Designing a minibinder for ribosomal protein bL21

An arginine sits on a strand of the large ribosomal subunit protein bL21 from Pseudomonadota, offering a binder both a positively charged tip and a hydrocarbon stem. Around it lies a mix of polar and hydrophobic side chains, and the 92-residue minibinder examined here lays two helices across them. Every structure and outcome below is computed, so statements about binding describe the predicted quality of an interface, with no experiment behind them.

The target sequence is: MFAVVRTGGKQYRVAADDKILVEKLDGAAGDTVVLETLMLGDGGALTSGGVTAEIVAQTKADKVIIFKKKRRHNYRRKNGHRQQLTVLKIVSVG

The starting binder is: SAVALAQLAIFEKYQAEARRNYPAQQAELKAIAARVKKRLARKLKNKKPGDDEEIEDLKPLLRKIKQQRKNVAEIDSDLNAGKAILRKEANQ

Computed backbone of the complex, before any changes:
């Protein structure tokens, strides 16, 4: 099962457990967010449901920080750079 | 049905948005992937004690960025398939 979600004026095709880079969302590592869902699909059928994700890290486009362990959340969430990104882990689809 | 027509209009709107944003979205991801690849190559060429952990992190990061680009490239086809289903429902 996959979904097409929208954030920051851009669309992303996701499935559960995917990690994606999106434009900055407010929040801290560990926070759950609900993504605007345009479409849910399973094979050739449309289904209903939503998409939830967990914020993994706040990072910058030219400096990507991988959240591997229980580092204090948002160690790099402080911005000072225009190209800020959020790493999301897709928790549930549908 | 009126529900299917409304949903079809939504898919049309967001497909147009996705098409407008696609070149910039792909360029951004490509640039991030290139920076990760360059950093990985530099670390492998001038490997220092302690670099193993970063090298081990950078490889799967590059793979995930490549996968995200591939997934973004599929959205237009996904929305076309969804619109085809909705057109059949709207004609019922």
């Amino acid at each position: 099962m996959f979904a097409v979600v929208r954030t920051g004026g851009k669309q992303y095709r996701v499935a559960a457990d995917d990690k994606i880079l999106v434009e900055k969302l407010d929040g801290a590592a560990g926070d759950t967010v609900v993504l605007e869902t345009l479409m849910l699909g399973d094979g050739g059928a449309l289904t209903s449901g939503g998409v939830t994700a967990e914020i993994v890290a706040q990072t910058k486009a030219d400096k990507v920080i991988i959240f591997k362990k229980k580092r204090r959340h948002n160690y790099r969430r402080k911005n000072g750079h225009r190209q800020q990104l959020t790493v999301l882990k897709i928790v549930s689809v549908g | 049905s009126a529900v299917a027509l409304a949903q079809l209009a939504i898919f049309e709107k967001y497909q147009a948005e996705a098409r407008r944003n696609y070149p910039a979205q792909q360029a951004e991801l490509k640039a991030i992937a290139a920076r990760v690849k360059k950093r990985l190559a530099r670390k492998l060429k001038n490997k220092k004690p302690g670099d193993d952990e970063e090298i081990e992190d950078l490889k799967p990061l590059l793979r995930k960025i490549k996968q995200q680009r591939k997934n973004v490239a599929e959205i237009d086809s996904d929305l076309n398939a969804g619109k085809a289903i909705l057109r059949k429902e709207a004609n019922q």

Each mutant is made from the best design so far and compared with it.

Q: What happens with tyrosine in place of Glu17, on the binder's first helix?

A: Computed binding goes down sharply. Glu17 forms a salt bridge with target Arg6, hydrogen-bonds to target Gln11 and rests against target Gly9. The mutant cannot be placed on the target with confidence, so its contacts are unknown, but losing the negative charge opposite the arginine is a plausible cause. Glu17 stays.

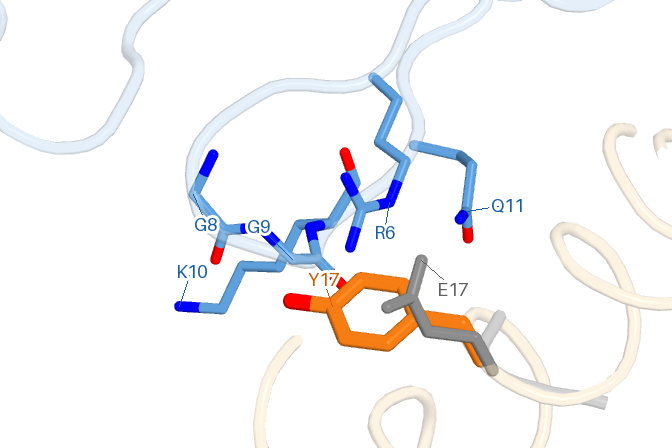
Tyrosine in place of Glu17, laid onto the earlier design's pose, with the old side chain gray, the new one orange and target residues, including Arg6, Gly9 and Gln11, blue. Each close-up shows one of several predicted models, with close polar atoms joined by dashes; the text goes by what most predictions agree on, which may be fewer bonds.

Q: How does tyrosine in place of Phe11, on the same helix, fare?

A: This mutant is expected to be a much weaker binder. Phe11 lies against target Met39, and no reliable pose emerges after the change. Tyrosine adds only a hydroxyl, which suggests that this hydrophobic spot has no room or no partner for a polar group.

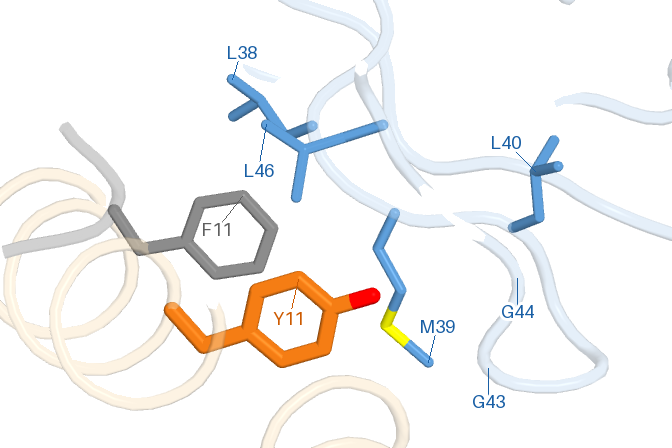
Tyrosine in place of Phe11, with target Leu38, Met39 and Leu46.

Q: What about alanine in place of Glu53, on the second helix?

A: The mutation is predicted to impair binding. Neither side chain keeps a steady contact with the target, so the contacts do not explain the result. Glu53 is retained.

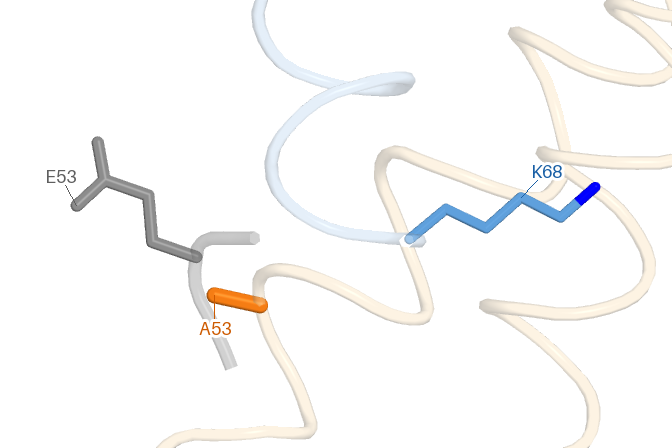
Alanine in place of Glu53, with target Lys68.

Q: What does glutamine in place of Arg35, on the first helix, do?

A: It gives a poorer predicted binder. Arg35 rests on Asp62 in a target loop, whereas glutamine only grazes that residue and its neighbor Ala61. Binder Tyr14 gains a hydrogen bond to target Glu36, but binder Ile75 loses touch with target Arg13. A long, positive side chain probably suits the acidic loop residue better.

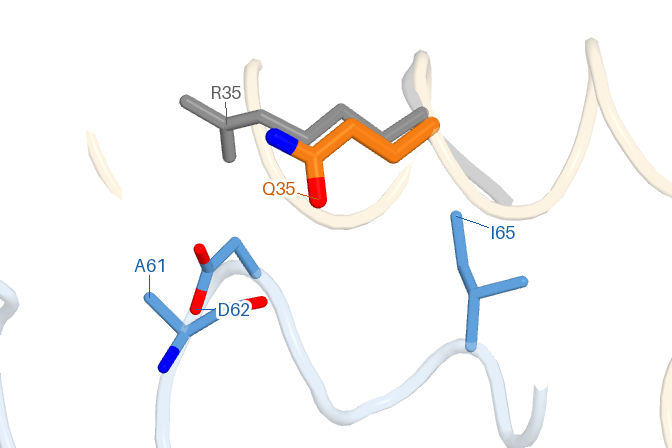
Glutamine in place of Arg35, with target Ala61 and Asp62.

Q: And tyrosine in place of Gln25, midway along that helix?

A: Computed binding falls steeply. Gln25 lies along target Lys10 and hydrogen-bonds to the backbone of target Gln11. The mutant has no trustworthy pose, but a bulky, rigid ring seems unlikely to reproduce the way a flexible amide meets a strand's backbone.

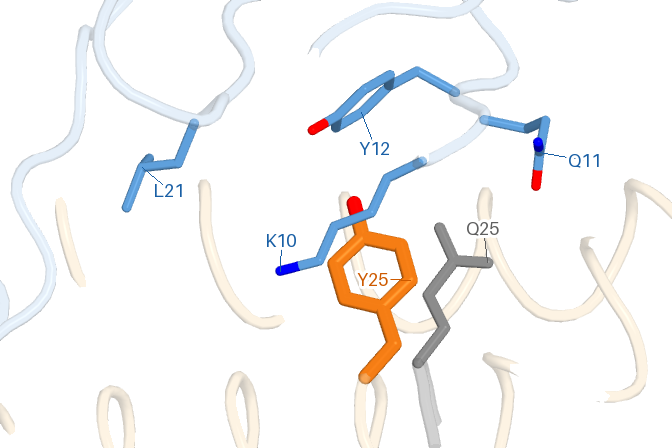
Tyrosine in place of Gln25, with target Lys10, Gln11 and Tyr12.

Q: How does the second helix respond to isoleucine in place of Asn71?

A: The result is a far poorer predicted binder. Asn71 sits against target Arg13, and the mutant's placement is too uncertain to read. A branched, nonpolar side chain may fit badly where a small polar one lies beside the arginine.

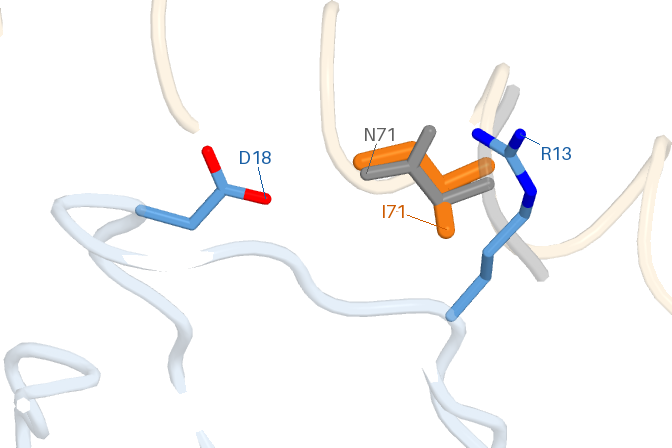
Isoleucine in place of Asn71, with target Arg13 and Asp18.

Q: One turn along, what comes of methionine in place of Glu74?

A: Computed binding goes up, and Met74 is carried forward. Glu74 both touches target Arg13 and forms a salt bridge with it, while methionine keeps the contact without the charge. Its flexible chain may suit the arginine's stem, and the salt bridge may be dispensable because binder Asp78 also pairs with that arginine.

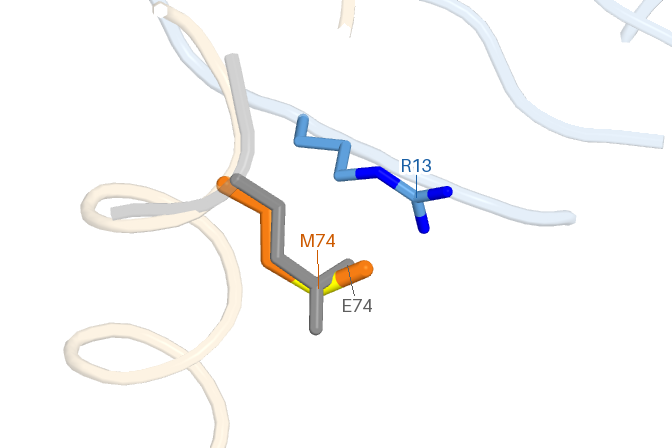
Methionine in place of Glu74, with target Arg13.

Q: What happens with threonine in place of Asp78, another turn along?

A: Predicted binding is about the same, so Asp78 stays. Aspartate touches target Phe2, Arg13 and Met39. Threonine keeps these, adds target Val4 and trades the salt bridge with Arg13 for a hydrogen bond. Binder Asn71 also gains a hydrogen bond to that arginine, while binder Ile75 loses contact with it. The gains and losses appear to cancel.

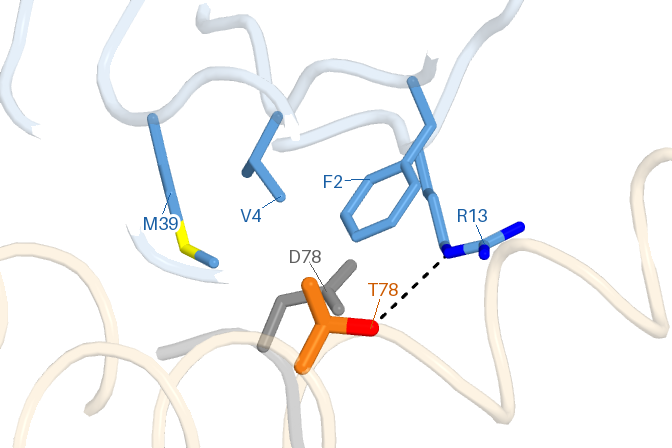
Threonine in place of Asp78, with target Phe2, Val4, Arg13 and Met39.

Q: What about leucine in place of Ile75, on the same helix?

A: This mutation is predicted to impair binding severely. Ile75 lies across target Gln11, Tyr12 and Arg13, and the mutant finds no dependable pose. Because the side chains are isomers and similarly hydrophobic, shape is the likely issue: isoleucine branches next to the backbone, and leucine one carbon further out.

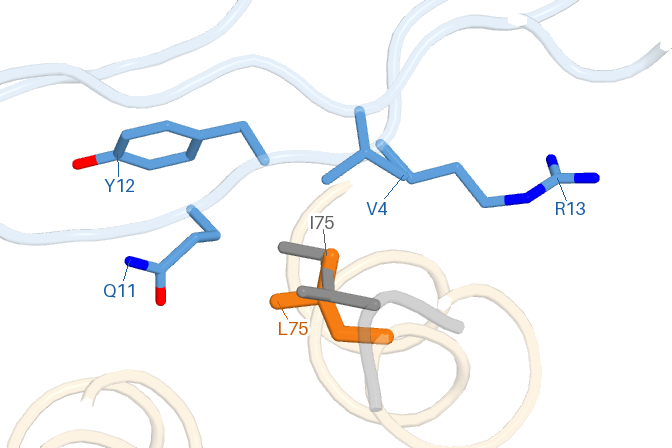
Leucine in place of Ile75, with target Val4, Gln11, Tyr12 and Arg13.

Q: How does tyrosine in place of nearby Leu79 fare?

A: The mutant is expected to be a stronger binder and becomes the best design so far. Leu79 only brushes target Met39. Tyrosine settles against target Val4, Gln11 and Met39 and hydrogen-bonds to that glutamine. Binder Tyr14 loses contact with target Arg6, and binder Glu17 loses its contact with target Gly9 and its hydrogen bond to Gln11. A longer side chain with a nonpolar ring and polar tip seems to match this mixed patch well enough to outweigh those losses.

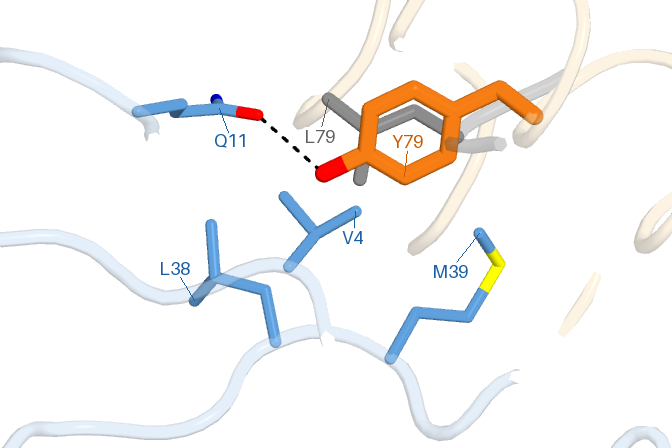
Tyrosine in place of Leu79, with target Val4, Gln11 and Met39.

Q: What does tryptophan in place of Gln7, early in the first helix, do?

A: Computed binding hardly moves, and Gln7 stays. Glutamine skims target Leu46, while tryptophan leans on target Ala45. Binder Glu17 regains its hydrogen bond to target Gln11, and binder Ile75 touches target Val4. Extra bulk against this outlying loop apparently adds little.

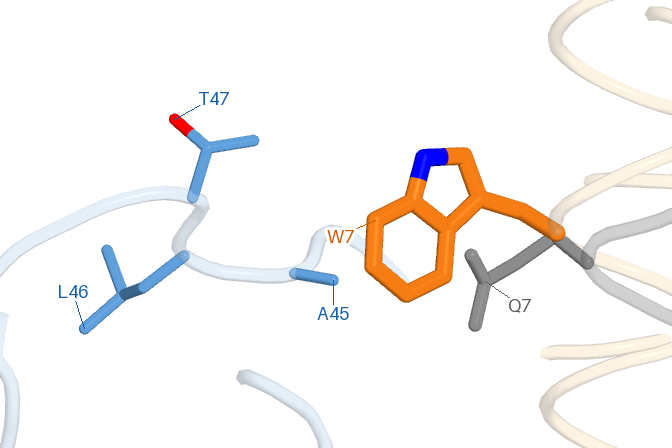
Tryptophan in place of Gln7, with target Ala45 and Leu46.

Q: And tryptophan in place of Ile32, further along that helix?

A: It is a comparable predicted binder, so Ile32 remains. Isoleucine touches target Leu85, and tryptophan also reaches target Leu21 and Ala61. Binder Glu17 and Ile75 make the same gains as in the previous mutant, but binder Glu54, Leu61 and Asn71 lose touch with target Ile65, Val64 and Arg13, respectively. The large ring may win local contact at the second helix's expense.

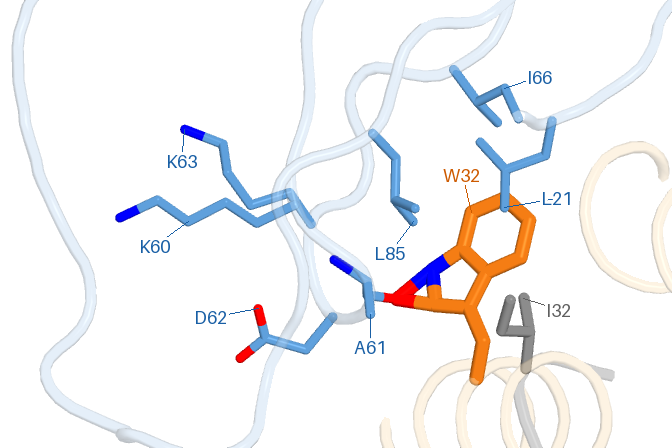
Tryptophan in place of Ile32, with target Leu21, Ala61 and Leu85.

Q: What follows from isoleucine in place of Lys64, on the second helix?

A: The mutation is predicted to improve binding, and Ile64 joins Met74 and Tyr79 in the best design so far. Lys64 lies against target Lys19, while isoleucine touches both Lys19 and target Ile20. Replacing a positive side chain beside a lysine with a hydrophobic one plausibly helps. Elsewhere, binder Phe11 reaches target Leu46, binder Gln68 reaches target Tyr12, and binder Glu17 recovers its hydrogen bond to target Gln11. Binder Glu54 and Leu61 lose their contacts with target Ile65 and Val64.

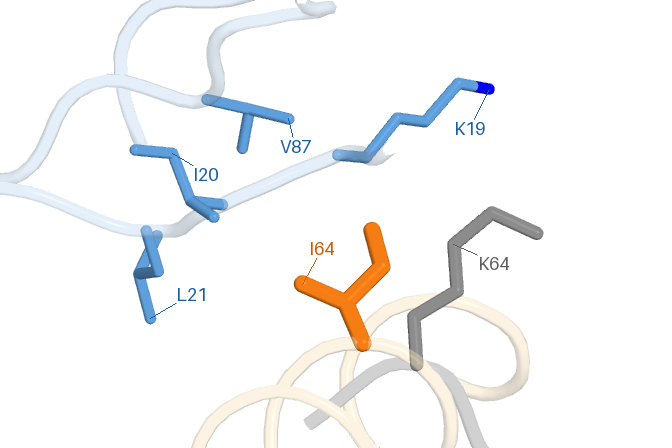
Isoleucine in place of Lys64, with target Lys19, Ile20 and Leu21.

Q: What about valine in place of that Ile64?

A: Computed binding is essentially unchanged, and Ile64 stays. Valine touches the same target residues, Lys19 and Ile20, so either branched hydrophobic side chain seems to serve. Binder Arg39 is no longer close to the like charge of target Lys63, with no evident net benefit.

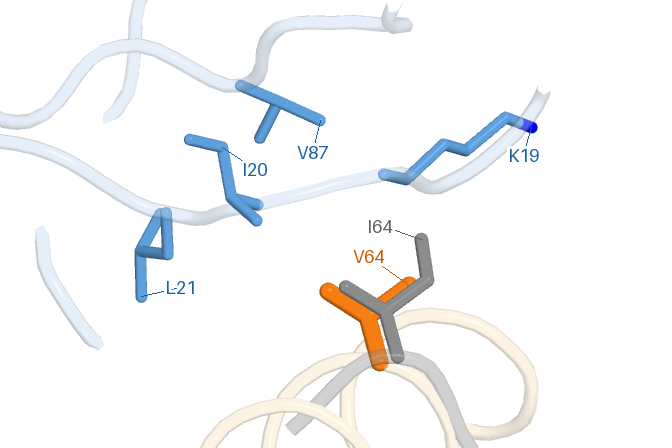
Valine in place of Ile64, with target Lys19 and Ile20.

Q: How does methionine in place of Asp78 fare?

A: The mutant is expected to bind about as well, so Asp78 is kept. In the best design so far, aspartate touches target Phe2 and forms a salt bridge with target Arg13. Methionine gives up the charge but touches both, along with target Ala3, Val4 and Met39. Binder Asn71 gains a hydrogen bond to the arginine, binder Glu28 loses one to target Gln83, and binder Arg39 parts from target Lys63. As with threonine, broader packing seems to offset the missing salt bridge.

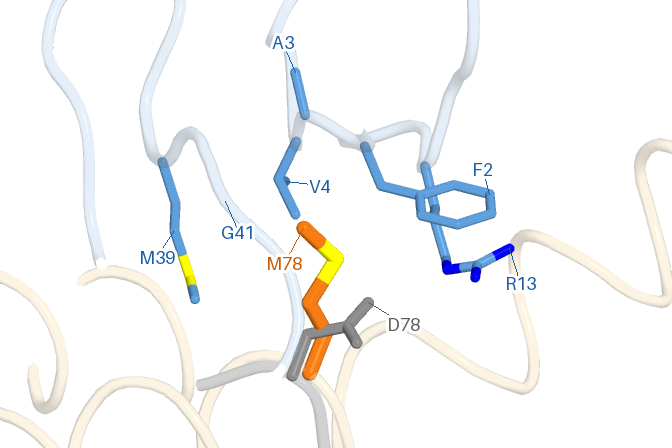
Methionine in place of Asp78, with target Phe2, Val4, Arg13 and Met39.

Q: What happens with leucine in place of Ile85, on the second helix?

A: Predicted binding holds level, and Ile85 stays. Isoleucine lies against the target loop of Gly44, Ala45 and Leu46, and leucine keeps all but Leu46. This loop appears less particular about shape than the strand beneath binder Ile75.

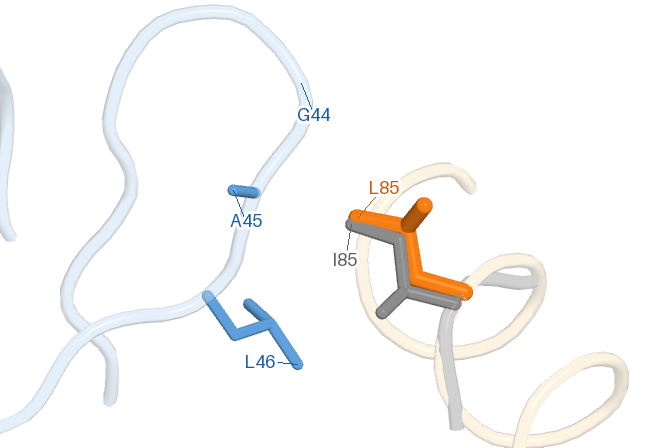
Leucine in place of Ile85, with target Gly44, Ala45 and Leu46.

The best design overall carries Ile64, Met74 and Tyr79, and it is a far better predicted binder than the start.

Its sequence is: SAVALAQLAIFEKYQAEARRNYPAQQAELKAIAARVKKRLARKLKNKKPGDDEEIEDLKPLLRIIKQQRKNVAMIDSDYNAGKAILRKEANQ

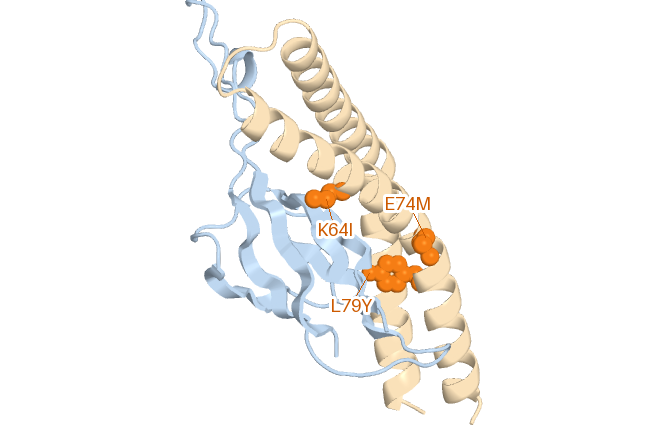
The whole final complex, with the target pale blue, the binder pale orange and the side chains that differ from the start as orange spheres.

The predictions favor a binder that covers the target's strand from Lys10 to Arg13 with a mix of polar contacts and close packing. On the binder's first helix, that means an acid at 17 for target Arg6, glutamine at 25 for the backbone of target Gln11, and phenylalanine at 11 for target Met39 and Leu46. Arginine is preferred to glutamine at 35.

On the second helix, they favor a small polar residue at 71, methionine at 74 against target Arg13, isoleucine at 75 across the strand, and tyrosine at 79 spanning target Val4, Gln11 and Met39. Isoleucine or valine at binder position 64 suits target Lys19 and Ile20. Binder position 78 accepts aspartate, threonine or methionine, and 85 takes isoleucine or leucine.

The binder changes that the predictions disfavor are tyrosine at 11, 17 or 25, isoleucine at 71, leucine at 75 and, for unclear reasons, alanine at 53. Tryptophan at 7 or 32 brings no predicted gain, so bulk alone seems to count for less than matching each patch's shape and chemistry.